Editing a nanobody against flagellar protein FliT

The target was the flagellar protein FliT from Oceanobacillus: MNRIIPIYQLTESMQQLLSQDIDSHNREEVINTFQKMMEERGELLDAIAPPYTKDEDKLGKAIVHMNQDIEQKIKFIFFALKNEMKQVQQQKKSTSSYSNPYKNMQSMDGMFLDQKK

The starting nanobody, numbered sequentially rather than by an antibody scheme, was: QVQLVESGGGLVQPGGSLRLSCAASGFFFLLFNMNWVRQPPGKGLEWVSGISQDGDSTTYADSVEGRFTIIRDNDKKMVYLQMTSLKTEDTAVYYCAKDKVKSLLPSKDPNRFDSEGQGTQVTVSS

This is the structural model for those sequences.
């Protein structure tokens, strides 16, 4: 039994989540779901222990490649979020207040984009 | 049980070199970004360097860029820090660390690292 298969399958689901059309209307839901999947994957990793088989190591290498795709997509999402927040701050200086809809995502910034904490 | 065992520290003169080693066990090393963090005397932890899962992406604190090189060996489950042109400001206990949230990407936030080892002392003094 390859113990990495559930982790691989979850990683595929993460890729699928990030491959949809993402804009300001669904971005918060996508990020929240992605964060939940990251936590679930962490729990799956905690449930397995060395030694690992050659088949498990091989599947792990496949996951590393999938993570590179995920990284690229999530960097783009945070870039778009950063630009939207910049526009909100400019509007706030000249018009009425606008709430930051992404404030609960700061922990993901620390994980993916070299942001200040 | 996660174990990170650091070695290779010592007493060196300014301008000297050291290579730190970290042996990792108890977790699926390949799937974690790895980092070096340090604790200078009387100060909190500060991030030094990070390396991606495949070893192709490396990042460095401004204070060490150009002088330090992070390397990983996934077959041996080792992380290294090659330090050159050492300064008195580099004096610290150095820890190998993995991300607490099992991150796929490097993080500069020292609060996100599990520094499970005892560290290795680097002292740079004339």
């Amino acid at each position: 039994m390859n113990r990495i298969i559930p982790i691989y399958q979850l990683t595929e689901s993460m890729q699928q989540l990030l491959s949809q059309d993402i804009d300001s209307h669904n971005r918060e839901e996508v990020i929240n779901t992605f964060q939940k999947m990251m936590e679930e994957r962490g729990e799956l990793l905690d449930a397995i222990a060395p030694p690992y088989t050659k088949d498990e190591d091989k599947l792990g290498k496949a996951i590393v490649h999938m993570n590179q795709d995920i990284e690229q997509k999530i960097k783009f999402i945070f870039f778009a979020l950063k630009n939207e927040m910049k526009q909100v701050q400019q509007q706030k200086k000249s018009t009425s207040s606008y709430s930051n809809p992404y404030k609960n995502m700061q922990s993901m910034d620390g994980m993916f984009l070299d942001q200040k904490k | 049980q996660v174990q990170l065992v650091e070695s290779g520290g010592g007493l060196v003169q300014p301008g000297g070199s050291l290579r730190l080693s970290c042996a990792a066990s108890g977790f699926f090393f390949l799937l974690f970004n790895m980092n070096w963090v340090r604790q200078p005397p009387g100060k909190g932890l500060e991030w030094v360097s990070g390396i991606s899962q495949d070893g192709d992406s490396t990042t460095y604190a401004d204070s060490v860029e150009g002088r330090f090189t992070i390397i990983r060996d996934n077959d041996k489950k080792m992380v290294y820090l090659q330090m050159t042109s050492l300064k008195t400001e580099d004096t610290a206990v150095y820890y190998c660390a993995k991300d607490k949230v099992k991150s796929l990407l490097p993080s500069k936030d020292p609060n996100r690292f599990d520094s499970e080892g005892q560290g290795t002392q680097v002292t740079v003094s004339s």

All structures and binding effects here were computed, and experiments would be needed to confirm them.

1. Phe28→Met + Leu105→Gln in the nanobody was predicted to destabilize the complex severely. Phe28 had rested against the target's Ile4, Tyr52 and Gly60, and Leu105 against its Glu71 and Phe112. The mutant could not be placed reliably. Lost hydrophobic packing was a plausible cause, but neither edit could be singled out.

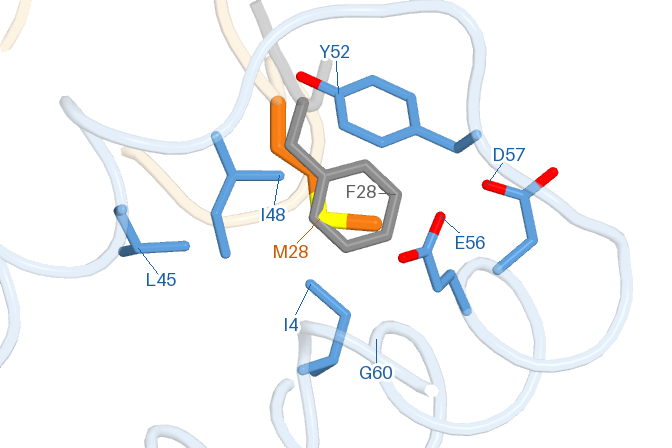
Phe28→Met near FliT Ile4, Tyr52 and Gly60, with the old side chain gray, the new one orange and target residues blue. Dashes in these pictures mark polar contacts in a single prediction; a bond that most other predictions lack is treated as absent in the text.

2. Leu31→Tyr + Ser103→Thr was computed to be highly unfavorable. Leu31 had nestled among FliT's Leu45, Gly60 and Ile63, while Ser103 only grazed its Met38. Tyrosine may have been too bulky for that site, though with paired edits and no dependable structure, this remained a guess.

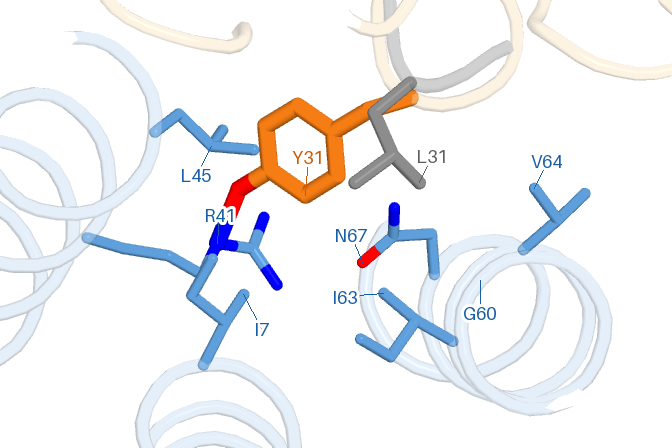
Leu31→Tyr beside FliT Leu45, Gly60 and Ile63.

3. With Lys102→Leu + Lys108→Pro, predicted affinity decreased sharply, and no credible binding arrangement emerged. Lys102 had formed a salt bridge with the target's Asp46, and Lys108 with its Asp114. Both charges disappeared, and proline may also have distorted the binder's loop, but these effects could not be separated.

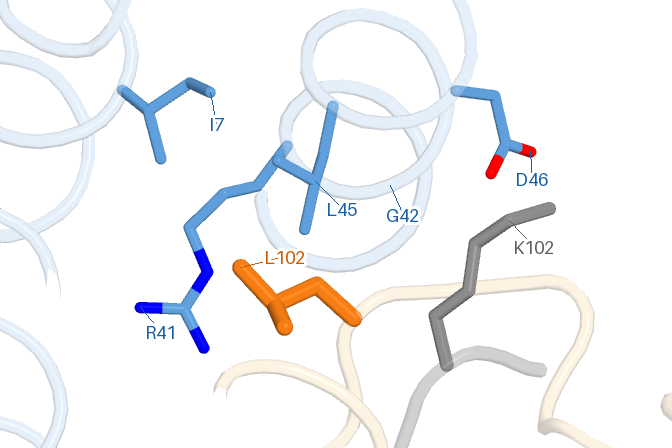
Lys102→Leu near FliT Gly42 and Asp46.

4. Phe28→Tyr had a negative predicted effect. The ring still touched FliT's Ile4 and Tyr52, exchanged its Gly60 for Leu45, and hydrogen-bonded to the backbone of its Glu56. Elsewhere, binder Leu105 lost contact with target Glu71. The new bond apparently did not repay the cost of fitting a hydroxyl into a largely nonpolar site.

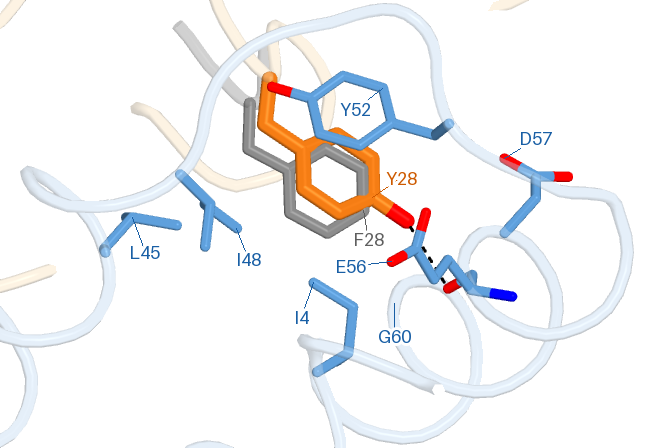
Phe28→Tyr among FliT Ile4, Leu45, Tyr52 and Glu56.

5. Phe28→Asn was computed to be strongly unfavorable, leaving the nanobody's placement uncertain. A small polar amide presumably could not replace the ring's broad contact with the target's Ile4, Tyr52 and Gly60. Because this edit came alone, it pointed to Phe28 as an anchor.

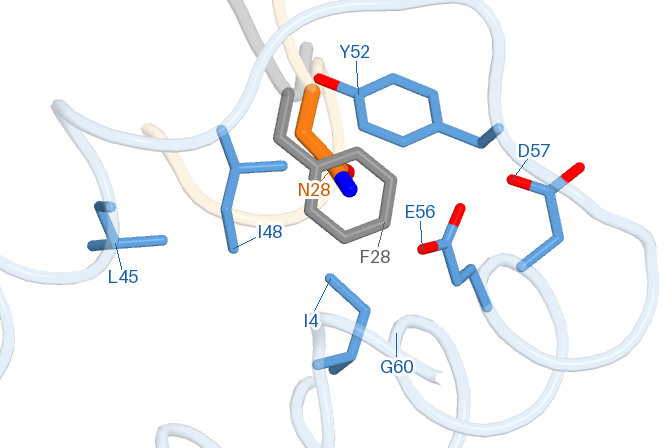
Phe28→Asn facing FliT Ile4, Tyr52 and Gly60.

6. Leu105→His left predicted affinity essentially unchanged. The binder shifted, and histidine traded leucine's packing against FliT's Glu71 and Phe112 for hydrogen bonds to its Ser107 and the backbone of its Asn104. Binder Leu104 moved from the target's Arg41 and Asn67 to its Gln35. Gains and losses seemed to cancel, and the starting design remained the running best.

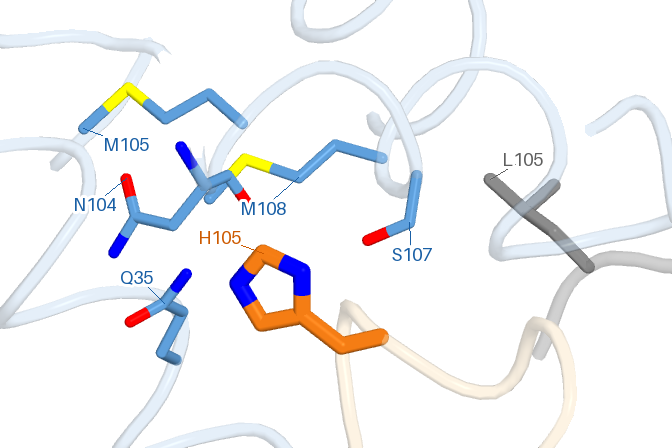
Leu105→His near FliT Asn104 and Ser107, with the old binder overlaid on the new pose.

7. Lys102→Arg was computed to be neutral and was not kept. Arginine preserved the positive charge, the salt bridge to FliT's Asp46 and the contact with its Gly42, which probably explained the tie. New contacts between binder Arg112 and target Gly110 brought no evident benefit.

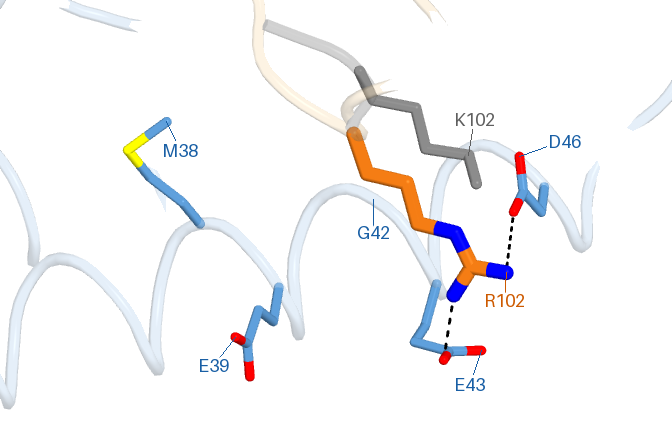
Lys102→Arg beside FliT Gly42 and Asp46.

8. Lys102→Phe + Pro106→Leu had little predicted effect and was set aside. Phe102 gave up the salt bridge to the target's Asp46 and lay against its Arg41, Gly42 and Leu45, while Leu106 merely brushed FliT. That salt bridge therefore looked replaceable, perhaps because the ring supplied packing instead.

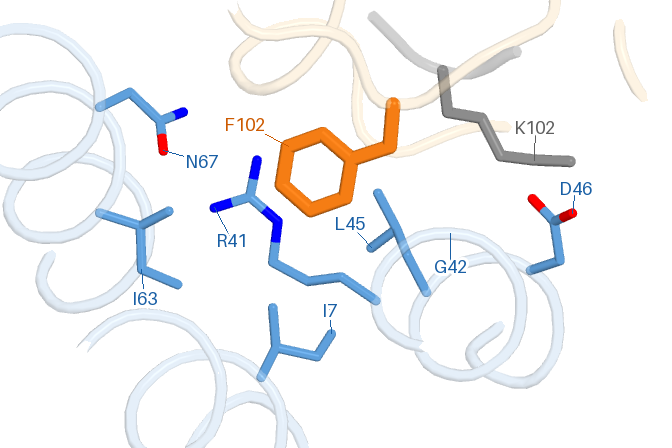
Lys102→Phe near FliT Arg41, Gly42, Leu45 and Asp46.

9. Ser103→Leu was predicted to destabilize the complex. Serine had hardly reached FliT's Met38, whereas leucine pressed against both Met38 and Glu71. However, the binder moved, and its Leu104 lost contact with target Arg41. The larger side chain may have gained its contacts at the expense of the loop's overall fit.

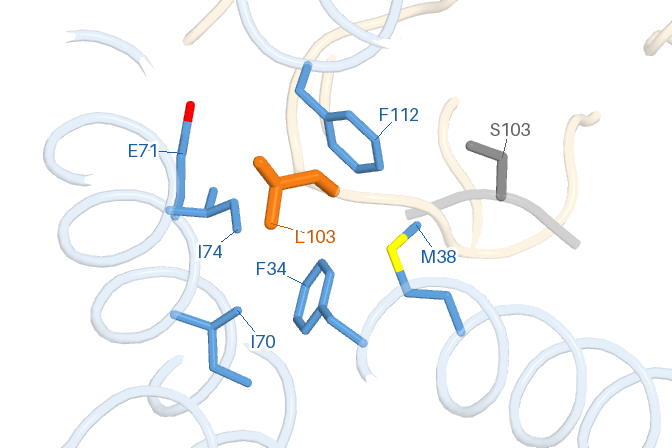
Ser103→Leu near FliT Met38 and Glu71, with the old binder overlaid on the new pose.

10. For Leu31→Lys, the predicted effect was strongly negative, and the mutant had no trustworthy bound structure. Leucine had occupied the nonpolar patch formed by the target's Leu45, Gly60 and Ile63. Burying a charge there would probably mean stripping away its water with little in return.

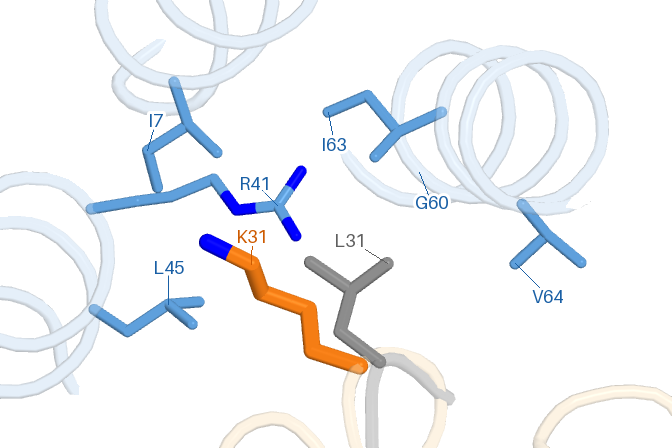
Lys31 in place of Leu31 near FliT Leu45, Gly60 and Ile63, with the mutant overlaid on the earlier pose.

11. Pro106→Gly made no appreciable difference to predicted affinity. Proline had skimmed FliT's Met111, and glycine only skimmed its Gly110, suggesting that this side chain contributed little. Nearby packing was slightly rearranged, and the starting design was still the running best.

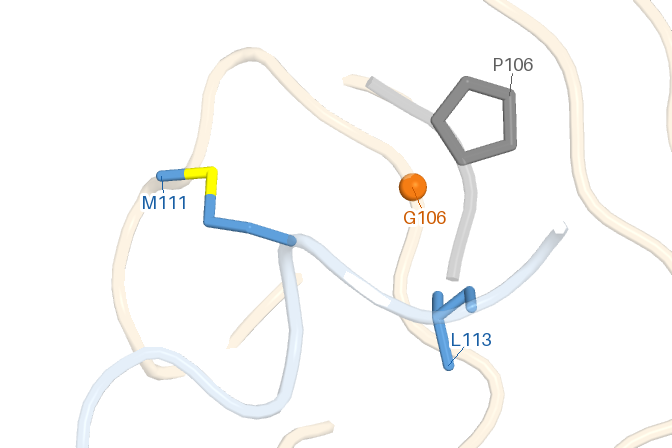
Pro106→Gly beside FliT Met111 and Leu113.

12. Asp54→Ser + Asp56→Gly was predicted to stabilize the complex and became the running best. Asp54 had hydrogen-bonded to the target's Gln68, while Asp56 had no lasting partner. As the binder shifted, Ser54 settled against Gln68, and both it and binder Ser57 hydrogen-bonded to target Glu71. Gly56 made only glancing contact. Removing negative charge may have eased the approach to Glu71, although neither edit was tested alone.

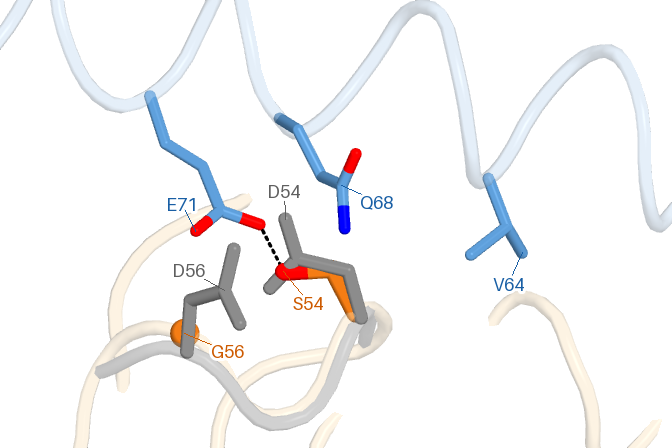
Asp54→Ser + Asp56→Gly near FliT Gln68 and Glu71, with the old binder overlaid on the new pose.

13. With Ser57→Thr added to that design, predicted affinity increased, and the edit was carried forward. Threonine retained serine's hydrogen bonds to FliT's Glu71 and Lys75 and also leaned against that lysine. Its extra methyl group likely supplied packing without disturbing the hydroxyl.

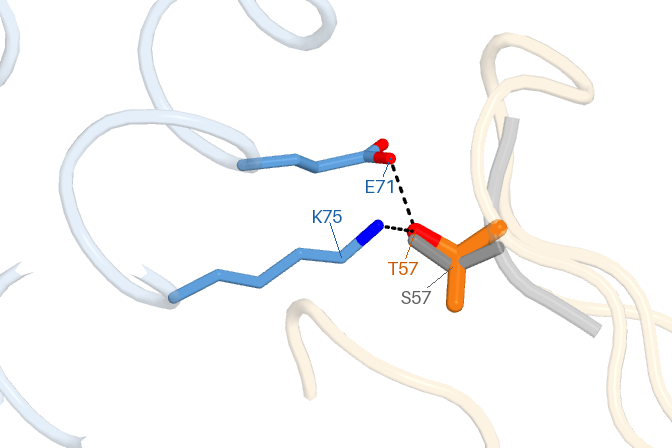
Ser57→Thr beside FliT Glu71 and Lys75.

14. Gln53→Thr + Leu105→Phe was computed to be favorable, giving a new running best. Thr53 kept the hydrogen bond to the target's Asn67 but dropped the one to its Arg41. Leu105 had by now been touching only FliT's Glu71, whereas phenylalanine also reached its Ile74, Lys75 and Met108. Elsewhere, binder Lys77 gained a salt bridge to target Asp57. The ring's wider coverage was a reasonable explanation, but the credit belonged to the pair.

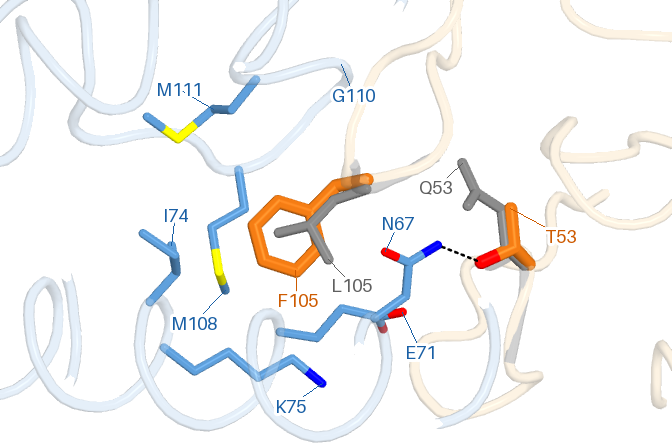
Gln53→Thr + Leu105→Phe among FliT Asn67, Glu71, Ile74, Lys75 and Met108.

15. Ser103→Gly + Ser107→Asp had a neutral predicted effect and was not retained. Gly103 lost serine's packing against FliT's Gly110 and Leu113, while Asp107 gained contact with its Met111. Binder Phe105 reached target Phe112, but binder Lys102 lost a salt bridge to target Asp114. The exchanges appeared to balance.

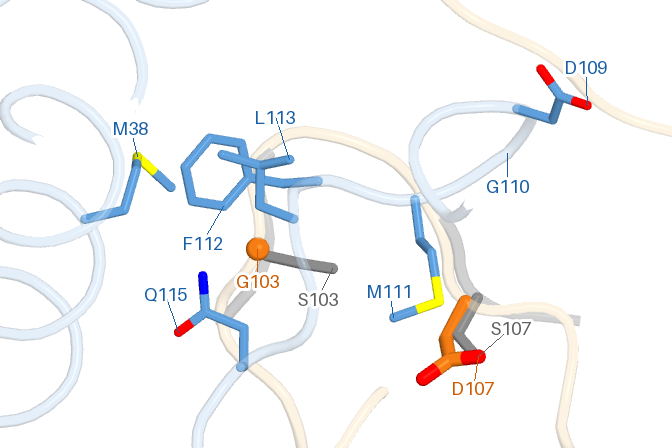
Ser103→Gly + Ser107→Asp near FliT Gly110, Met111, Phe112 and Leu113.

The best design overall was mutant 14, carrying Gln53→Thr + Asp54→Ser + Asp56→Gly + Ser57→Thr + Leu105→Phe. It was computed to be far more favorable than the start, with a confidently modelled interface.

Its sequence was: QVQLVESGGGLVQPGGSLRLSCAASGFFFLLFNMNWVRQPPGKGLEWVSGISTSGGTTTYADSVEGRFTIIRDNDKKMVYLQMTSLKTEDTAVYYCAKDKVKSLFPSKDPNRFDSEGQGTQVTVSS

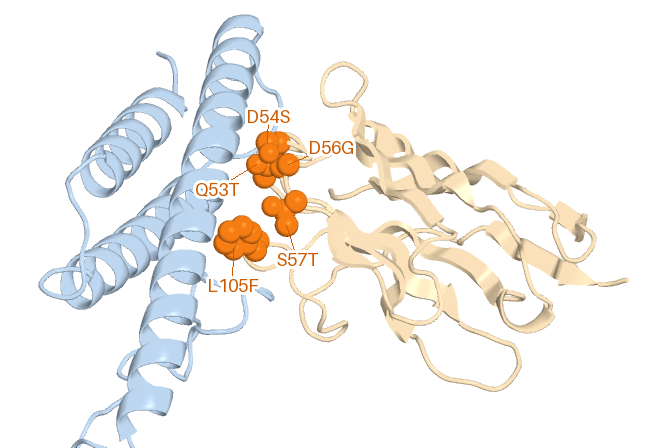
The final complex, with FliT pale blue, the nanobody pale orange and side chains that differ from the start as orange spheres.

Taken together, the predictions favored hydrophobic anchors at binder positions 28 and 31, facing the surface around FliT's Ile4, Leu45, Tyr52 and Ile63. Phenylalanine and leucine, respectively, fared best there. In the final model, binder Leu104 and Phe105 covered another patch around the target's Phe34, Met38, Ile74 and Met108, although Leu104 was never edited. Along the target helix from Asn67 to Lys75, the predictions preferred small, uncharged binder residues: hydrogen-bonding hydroxyls at 53, 54 and 57, with glycine at 56. Binder positions 102 and 106 looked more forgiving.

The predictions argued against polar groups at binder position 28, lysine at 31, a bulky leucine at 103 and the aspartate pair at 54 and 56, near target Glu71. They also disfavored replacing the binder's Lys102 and Lys108 together with leucine and proline.